# Mutating a nanobody against an XRE family transcriptional regulator

The target, an XRE family transcriptional regulator: MKLHNRVREFRAKHRISQGDLGKAIHSSRQTISLIERGDYAPSIVLALKIAHVFGVPVEEIFKLEEGEEESGE

The starting nanobody, numbered sequentially rather than by an antibody scheme: QLQLVESGGGLVQAGGSMRLSCAASGSISNYYMGWHRQAPGKQRELVAAIVVQATIYDDSVKGRFTISRDNTKNTVYLQMNSLKVEDTAVYYCARKEGSSDDGYLYWGQGTQVTVSS

This is the structural model for those sequences.
């Protein structure tokens, strides 16, 4: 499974920086940067906090890549 | 060119309340809007901000100050309750421009708040 995200898109739409979003969810600019690049999958709590900032369901921002499967081990 | 005009400052006794207003000459919808303050001899510091639908508060004002906005009037408010002498400062309204790390803040002229004991 591969996590896709639209965090950069929503951030640009709302004209806020990575630092602004980080402060709003009690995280760092660096964490936001890693999430946007796909280098770090956020916890469910962090993903929900991001969605709450933007006022949208978490599924509008974070989506598992359809048609791809990973073995459990 | 965006203009931000603060009002509502003045002299108030400790324990009192005051509401600041910031009138913008343009839209404030979907923008970072914030209040900062600068006390004598100190650097300007963030007091409160609206980041999309979230609000941010400095720890020293949590529970006492409330930031809000009215997008139809292009106005941002700062309700200040239980005021303390250490809240004495010039309060500035700000709007952040752009989504880059180097975004510019547009500043108002400031309004003086003086809290007397």
């Amino acid at each position: 499974m591969k996590l896709h995200n639209r965090v950069r898109e929503f951030r640009a739409k709302h004209r806020i920086s990575q630092g602004d979003l980080g402060k709003a969810i009690h995280s760092s600019r660096q964490t936001i940067s890693l999430i946007e690049r796909g280098d770090y999958a956020p916890s469910i709590v962090l993903a929900l906090k991001i969605a709450h900032v933007f006022g949208v369901p978490v599924e509008e921002i974070f989506k598992l890549e359809e048609g791809e499967e990973e073995s459990g081990e | 060119q965006l203009q931000l005009v603060e009002s509502g400052g003045g002299l108030v006794q400790a324990g009192g309340s005051m509401r600041l207003s910031c009138a913008a000459s343009g839209s404030i919808s979907n923008y970072y809007m914030g209040w900062h303050r600068q006390a004598p001899g100190k650097q300007r510091e963030l007091v409160a901000a609206i980041v999309v639908q979230a609000t941010i508060y400095d720890d020293s004002v949590k529970g006492r100050f409330t930031i809000s906005r009215d997008n139809t009037k292009n106005t941002v408010y700062l309700q200040m309750n239980s005021l303390k002498v250490e809240d004495t400062a010039v309060y500035y309204c700000a709007r952040k421009e752009g989504s880059s790390d180097d975004g510019y803040l547009y500043w108002g002229q400031g309004t003086q708040v003086t809290v007397s004991s």

However plausible they seem, the structures and binding effects described here are computed predictions, not measurements.

1. Does isoleucine in place of Lys96, in the binder's CDR3 loop, compromise recognition of the target? Yes, predicted recognition is severely compromised. Lys96 rests against the target's Asp20 and forms a salt bridge with it, whereas the mutant cannot be placed on the target with confidence. Isoleucine offers no charge to pair with the aspartate, which probably explains the loss. The starting sequence remains the working design.

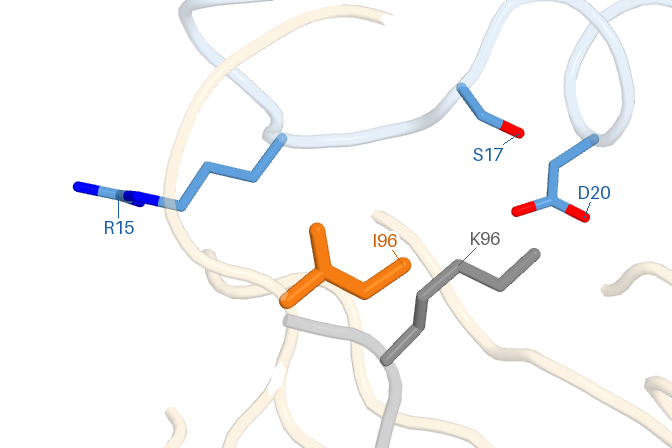
Isoleucine in place of Lys96, with the old side chain in gray, the new one in orange and the target's Arg15, Ser17 and Asp20 in blue. Here and below, any dashes link polar atoms that lie close in one sampled model; the discussion ignores those that don't recur across predictions.

2. What is your verdict on leucine in place of Ile56, in CDR2: tighter, looser or the same binding? About the same, by prediction. Both side chains lie against Lys23 and Ala24 on a target helix, so this patch seems to accept either branching pattern in a hydrophobic residue of this size. The working design keeps Ile56.

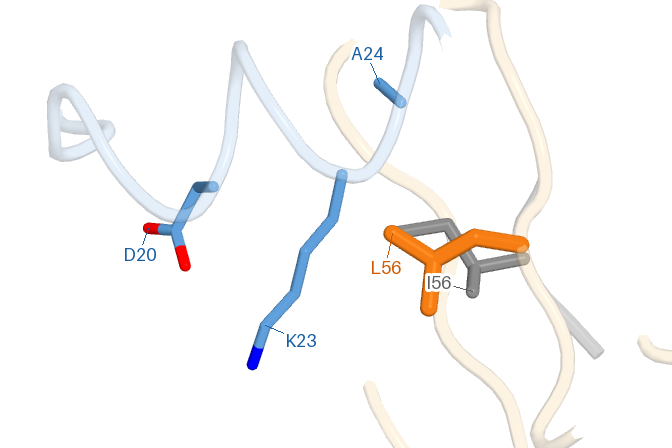
Leucine in place of Ile56, beside the target's Asp20, Lys23 and Ala24.

3. If the binder carried proline in place of Val51, in CDR2, would its binding get stronger? No, it is predicted to weaken. Val51 touches the target's Ile16, Asp20 and Ala24, and with proline no reliable bound arrangement emerges. Proline restricts the backbone and removes an amide hydrogen, which may distort this part of CDR2. Val51 stays.

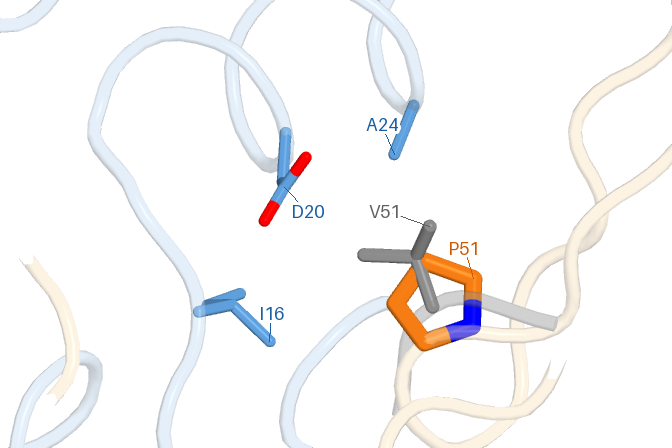
Proline in place of Val51, near the target's Ile16, Asp20 and Ala24.

4. How would you characterise the effect of proline in place of Tyr32, in CDR1? Very favourable: predicted binding improves greatly. Tyrosine leans on the target's Asp20, while proline meets Arg15 in a target loop. Elsewhere, binder Asn30 gains a backbone hydrogen bond to Arg15, binder Ala54 reaches target Val53, and binder Ser99 trades its bond to target Arg11 for a backbone-to-backbone bond with Ser17. Binder Val51 and Lys96 stop packing against Ala24 and Asp20, respectively. The compact, rigid ring may let the binder settle more closely along the target loop. This candidate becomes the working design.

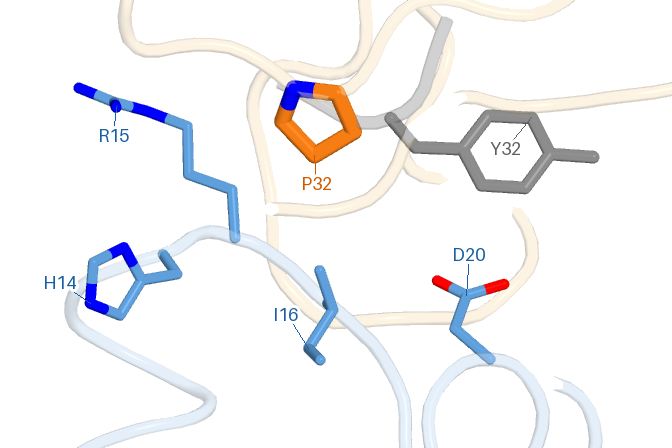
Proline in place of Tyr32, with the target's His14, Arg15, Ile16 and Asp20.

5. Is a candidate with isoleucine in place of Tyr31, in CDR1, and glutamine in place of Asp101, in CDR3, a stronger binder than the working design? No, it is predicted to be far weaker. Tyr31 lies against the target's Arg15. Asp101 hydrogen-bonds to target Ser17 and forms a salt bridge with Arg29, although it also sits near the like-charged Asp20. The candidate has no dependable modelled placement. Losing the aromatic ring, the salt bridge or both could be responsible, and neither mutation is kept.

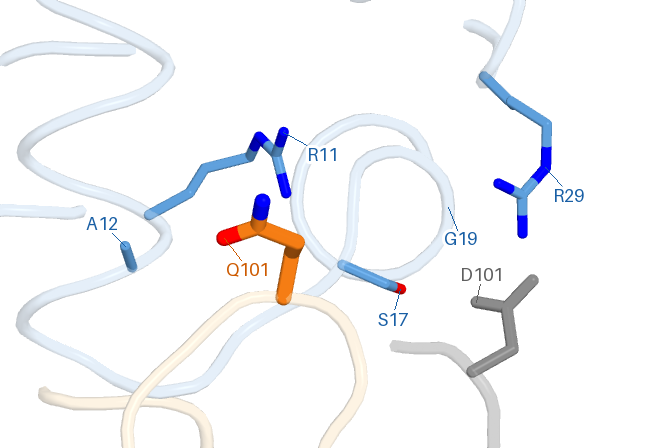
Glutamine in place of Asp101, overlaid on the working design's pose, with the target's Arg11, Ala12, Ser17, Gly19 and Arg29.

6. Does leucine in place of Pro32 compromise recognition of the target? Yes, modelled recognition suffers. Proline contacts the target's Arg15, but leucine lies against Ile16 and Asp20, closer to what the original tyrosine did. Since both larger residues fare worse, this CDR1 position appears to benefit from proline's shape or backbone constraint more than from bulk. Pro32 is retained.

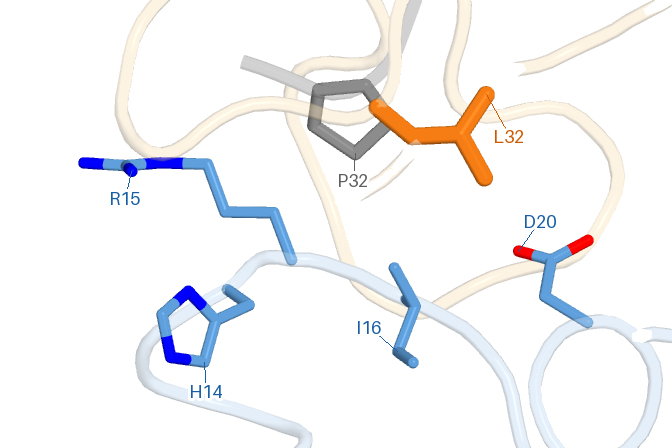
Leucine in place of Pro32, near the target's His14, Arg15, Ile16 and Asp20.

7. With phenylalanine in place of Tyr31 and valine in place of Ile56, is binding tighter, looser or the same? Looser, according to the prediction. Phe31 still meets the target's Arg15, but Val56 reaches only Ala24, where isoleucine now spans Asp20, Lys23 and Ala24. Among other shifts, binder Asn30 loses its backbone bond to Arg15 and binder Pro32 moves from Arg15 to Ile16. Either the missing hydroxyl or the shorter aliphatic side chain might account for the result. Both mutations are dropped.

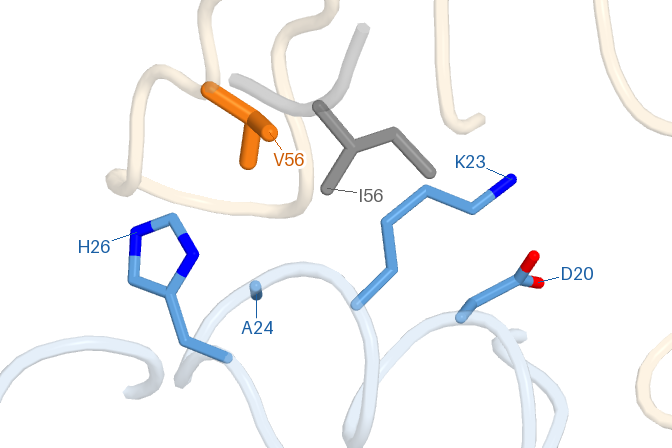
Valine in place of Ile56, with the target's Asp20, Lys23, Ala24 and His26.

8. Would binding get stronger if the binder carried tryptophan in place of Gln53, aspartate in place of Gly98 and histidine in place of Ser99? No, it is expected to weaken. In CDR2, Trp53 preserves the backbone bond to target Val53 and extends its packing from Gly55 to Val53 and Phe54. In CDR3, Asp98 only grazes target Arg15, as glycine does. His99 keeps touching Arg15 and adds contacts with Arg11 and Ala12, but gives up the backbone pairing with Ser17. That pairing may be worth more than the added contacts, though no mutation is tested alone. The working design is unchanged.

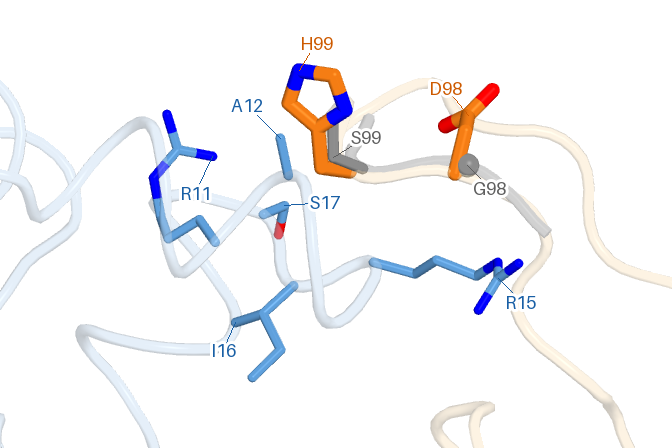
Histidine in place of Ser99 and aspartate in place of Gly98, with the target's Arg11, Ala12, Arg15, Ile16 and Ser17.

9. Is the candidate with leucine in place of Tyr31 a stronger binder than the working design? No, its computed binding is much weaker. Leucine still touches the target's Arg15, but binder Asn30 loses its backbone bond to that arginine and binder Ser99 no longer packs against it. A flat aromatic ring can stack on an arginine's charged group, so tyrosine may hold Arg15 where its other partners can reach it. Tyr31 stays.

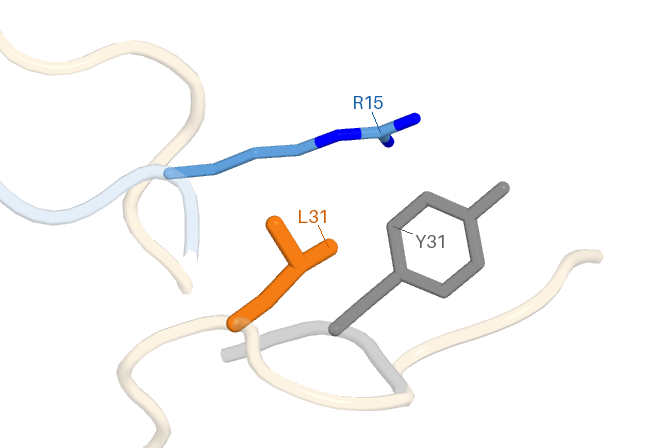
Leucine in place of Tyr31, beside the target's Arg15.

10. Does aspartate in place of Asn30, in CDR1, compromise recognition of the target? No, predicted recognition is essentially unaffected. Both residues make the same backbone hydrogen bond to the target's Arg15. The added negative charge forms no salt bridge, which may be why it brings no benefit despite the nearby arginine. The working design keeps Asn30.

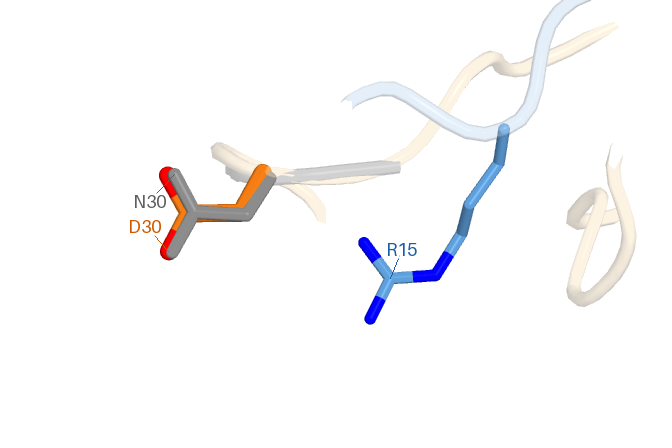
Aspartate in place of Asn30, beside the target's Arg15.

11. What is your verdict on tryptophan in place of Val52, tyrosine in place of Ile56 and tyrosine in place of Ser100: tighter, looser or the same? Far looser, by prediction. Binder Val52 nestles among the target's His14, Ile16, Val53 and Phe54. Binder Ile56 covers Asp20, Lys23 and Ala24, while Ser100 in CDR3 merely brushes target Ser17. With the large rings installed, no convincing complex is found. Crowding is a reasonable guess, but it cannot be assigned to one position. None of these mutations is carried forward.

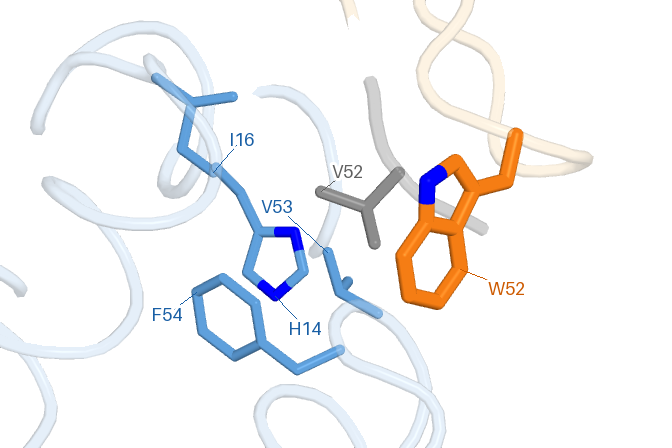
Tryptophan in place of Val52, overlaid on the working design's pose, with the target's His14, Ile16, Val53 and Phe54.

12. If the binder carried alanine in place of Val52 and arginine in place of Gln53, would its binding get stronger? Yes, it is predicted to strengthen. Ala52 still touches the target's His14 and Val53 but lets go of Ile16 and Phe54. Arg53 keeps glutamine's backbone bond to target Val53 and its contact with Gly55, and now packs against Val53 too. A smaller residue at 52 may help its long neighbour lie along the target, although their contributions cannot be separated. Both mutations enter the working design.

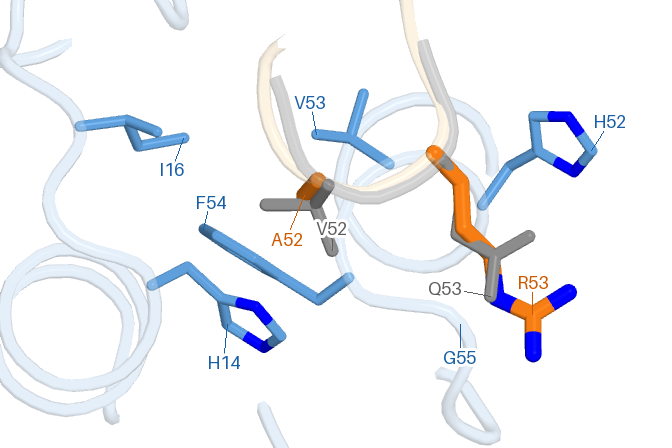
Alanine in place of Val52 and arginine in place of Gln53, with the target's His14, Ile16, His52, Val53, Phe54 and Gly55.

13. How would you characterise the combined effect of leucine in place of Val51, arginine in place of Lys96 and aspartate in place of Ser99? Unfavourable: modelled binding suffers. Leu51 meets the target's Ile16 and Asp20 just as valine does. Arg96 keeps the salt bridge with Asp20 but lacks lysine's hydrogen bond to the backbone of target Arg15. Asp99 gains a salt bridge and a backbone bond with target Arg11 while abandoning Ser17. The new charge pair apparently does not repay the lost bonds to the target loop, and the candidate is set aside.

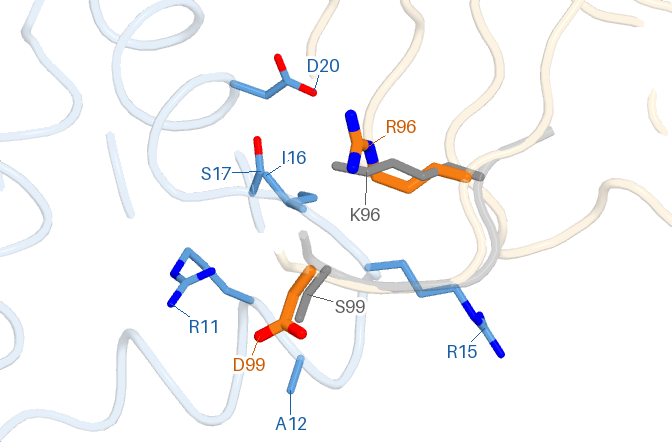
Aspartate in place of Ser99 and arginine in place of Lys96, with the target's Arg11, Ala12, Arg15, Ile16, Ser17 and Asp20.

14. Is a candidate with phenylalanine in place of Ala52 and isoleucine in place of Arg53 a stronger binder than the working design? No, it is predicted to be far weaker. Phe52 keeps contact with the target's His14 and exchanges Val53 for Phe54. Ile53 touches target Val53 but loses the backbone bond to it, along with the Gly55 contact. Binder Lys96 and Ser99 also lose their bonds to the backbone of Arg15 and Ser17, suggesting that a poor fit in CDR2 can displace CDR3. Ala52 and Arg53 remain.

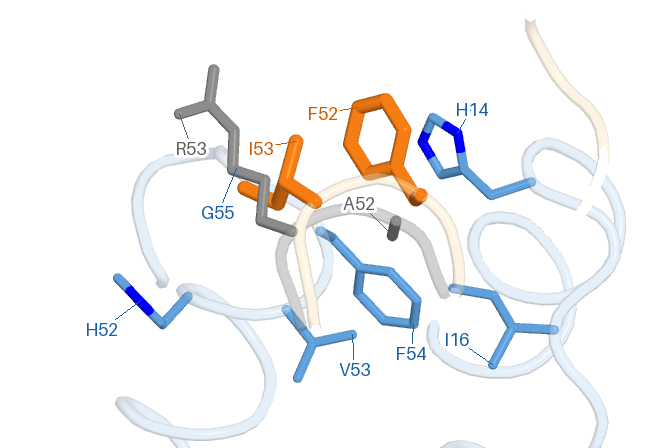
Phenylalanine in place of Ala52 and isoleucine in place of Arg53, with the target's His14, Ile16, His52, Val53, Phe54 and Gly55.

15. Do isoleucine in place of Val51, arginine in place of Lys96 and aspartate in place of Ser99 together compromise recognition? Yes, predicted recognition is compromised. Ile51 adds the target's Ala24 to valine's contacts with Ile16 and Asp20. As in candidate 13, Arg96 loses the bond to the target's Arg15 backbone, and Asp99 leaves Ser17 for Arg11. The same outcome with a different residue at 51 points toward the shared CDR3 mutations, without singling out either. The working design stands.

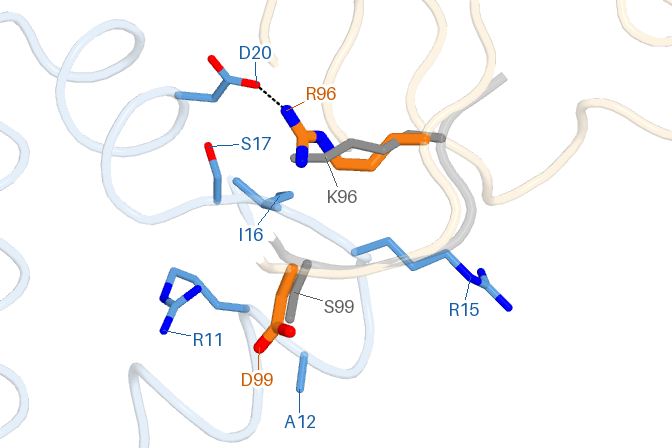
Aspartate in place of Ser99 and arginine in place of Lys96, near the target's Arg11, Ala12, Arg15, Ile16, Ser17 and Asp20.

16. With glycine in place of Asn30, tyrosine in place of Val51 and alanine in place of Leu105, is binding tighter, looser or the same? Tighter, according to the prediction. Tyr51 keeps valine's packing against the target's Ile16 and Asp20 and adds a hydrogen bond to Asp20, while binder Tyr57 gains a backbone bond to target Lys23. Gly30 only skims target Arg15, losing the hydrogen bond there, and position 105 in CDR3 has no lasting target contact before or after. Binder Ala52 leaves the target's His14 and Val53, and binder Arg53 loses its backbone bond to Val53. Tyrosine's hydroxyl suits a carboxylate and is a plausible source of the gain, but no candidate isolates it. All three mutations are adopted.

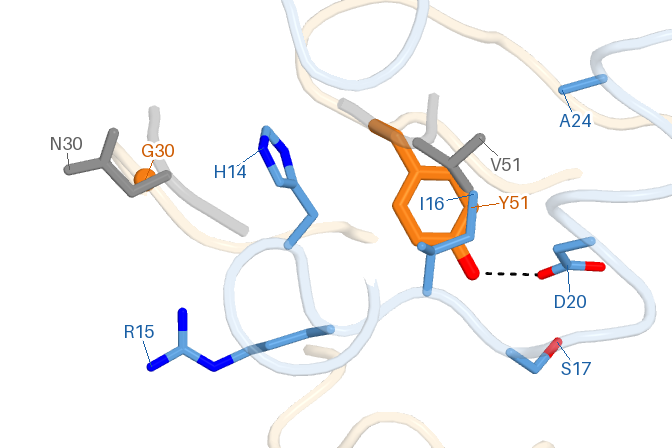
Tyrosine in place of Val51 and glycine in place of Asn30, with the target's His14, Arg15, Ile16, Ser17, Asp20 and Ala24.

Candidate 16 is the best design overall, with a confidently modelled interface and far better predicted binding than the start. It carries Gly30, Pro32, Tyr51, Ala52, Arg53 and Ala105.

Its sequence: QLQLVESGGGLVQAGGSMRLSCAASGSISGYPMGWHRQAPGKQRELVAAIYARATIYDDSVKGRFTISRDNTKNTVYLQMNSLKVEDTAVYYCARKEGSSDDGYAYWGQGTQVTVSS

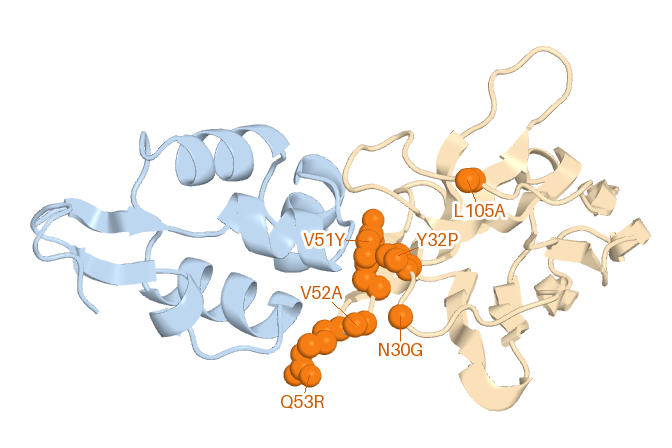
The whole final complex, with the target in pale blue, the binder in pale orange and the side chains that differ from the start as orange spheres.

The predictions favor a binder that grips the target loop from Arg15 to Ser17. Tyrosine at binder position 31 and proline at 32 both lie against Arg15, and single mutations support each choice. Lysine at 96 and serine at 99 hydrogen-bond to the loop's backbone, although the lysine's earlier salt bridge with Asp20 is not seen in the final complex. Binder Glu97 adds a backbone bond to Arg15, and aspartate at 101 pairs with the target's Ser17 and Arg29.

Along the target helix bearing Asp20, Lys23 and Ala24, the predictions favor isoleucine or leucine at binder position 56 and, more tentatively, a tyrosine at 51 that both packs and hydrogen-bonds. They also favor a small residue at 52 together with arginine at 53, which in the final complex hydrogen-bonds to the target's His52 and rests against His52, Val53 and Gly55. Binder position 30 appears tolerant.

The clearest things to avoid are leucine at 31, tyrosine or leucine at 32, proline at 51 and isoleucine at 96. Combined mutations also argue against large aromatic residues at 52, and against changes at 99 that reach the target's Arg11 at the expense of the backbone pairing with Ser17.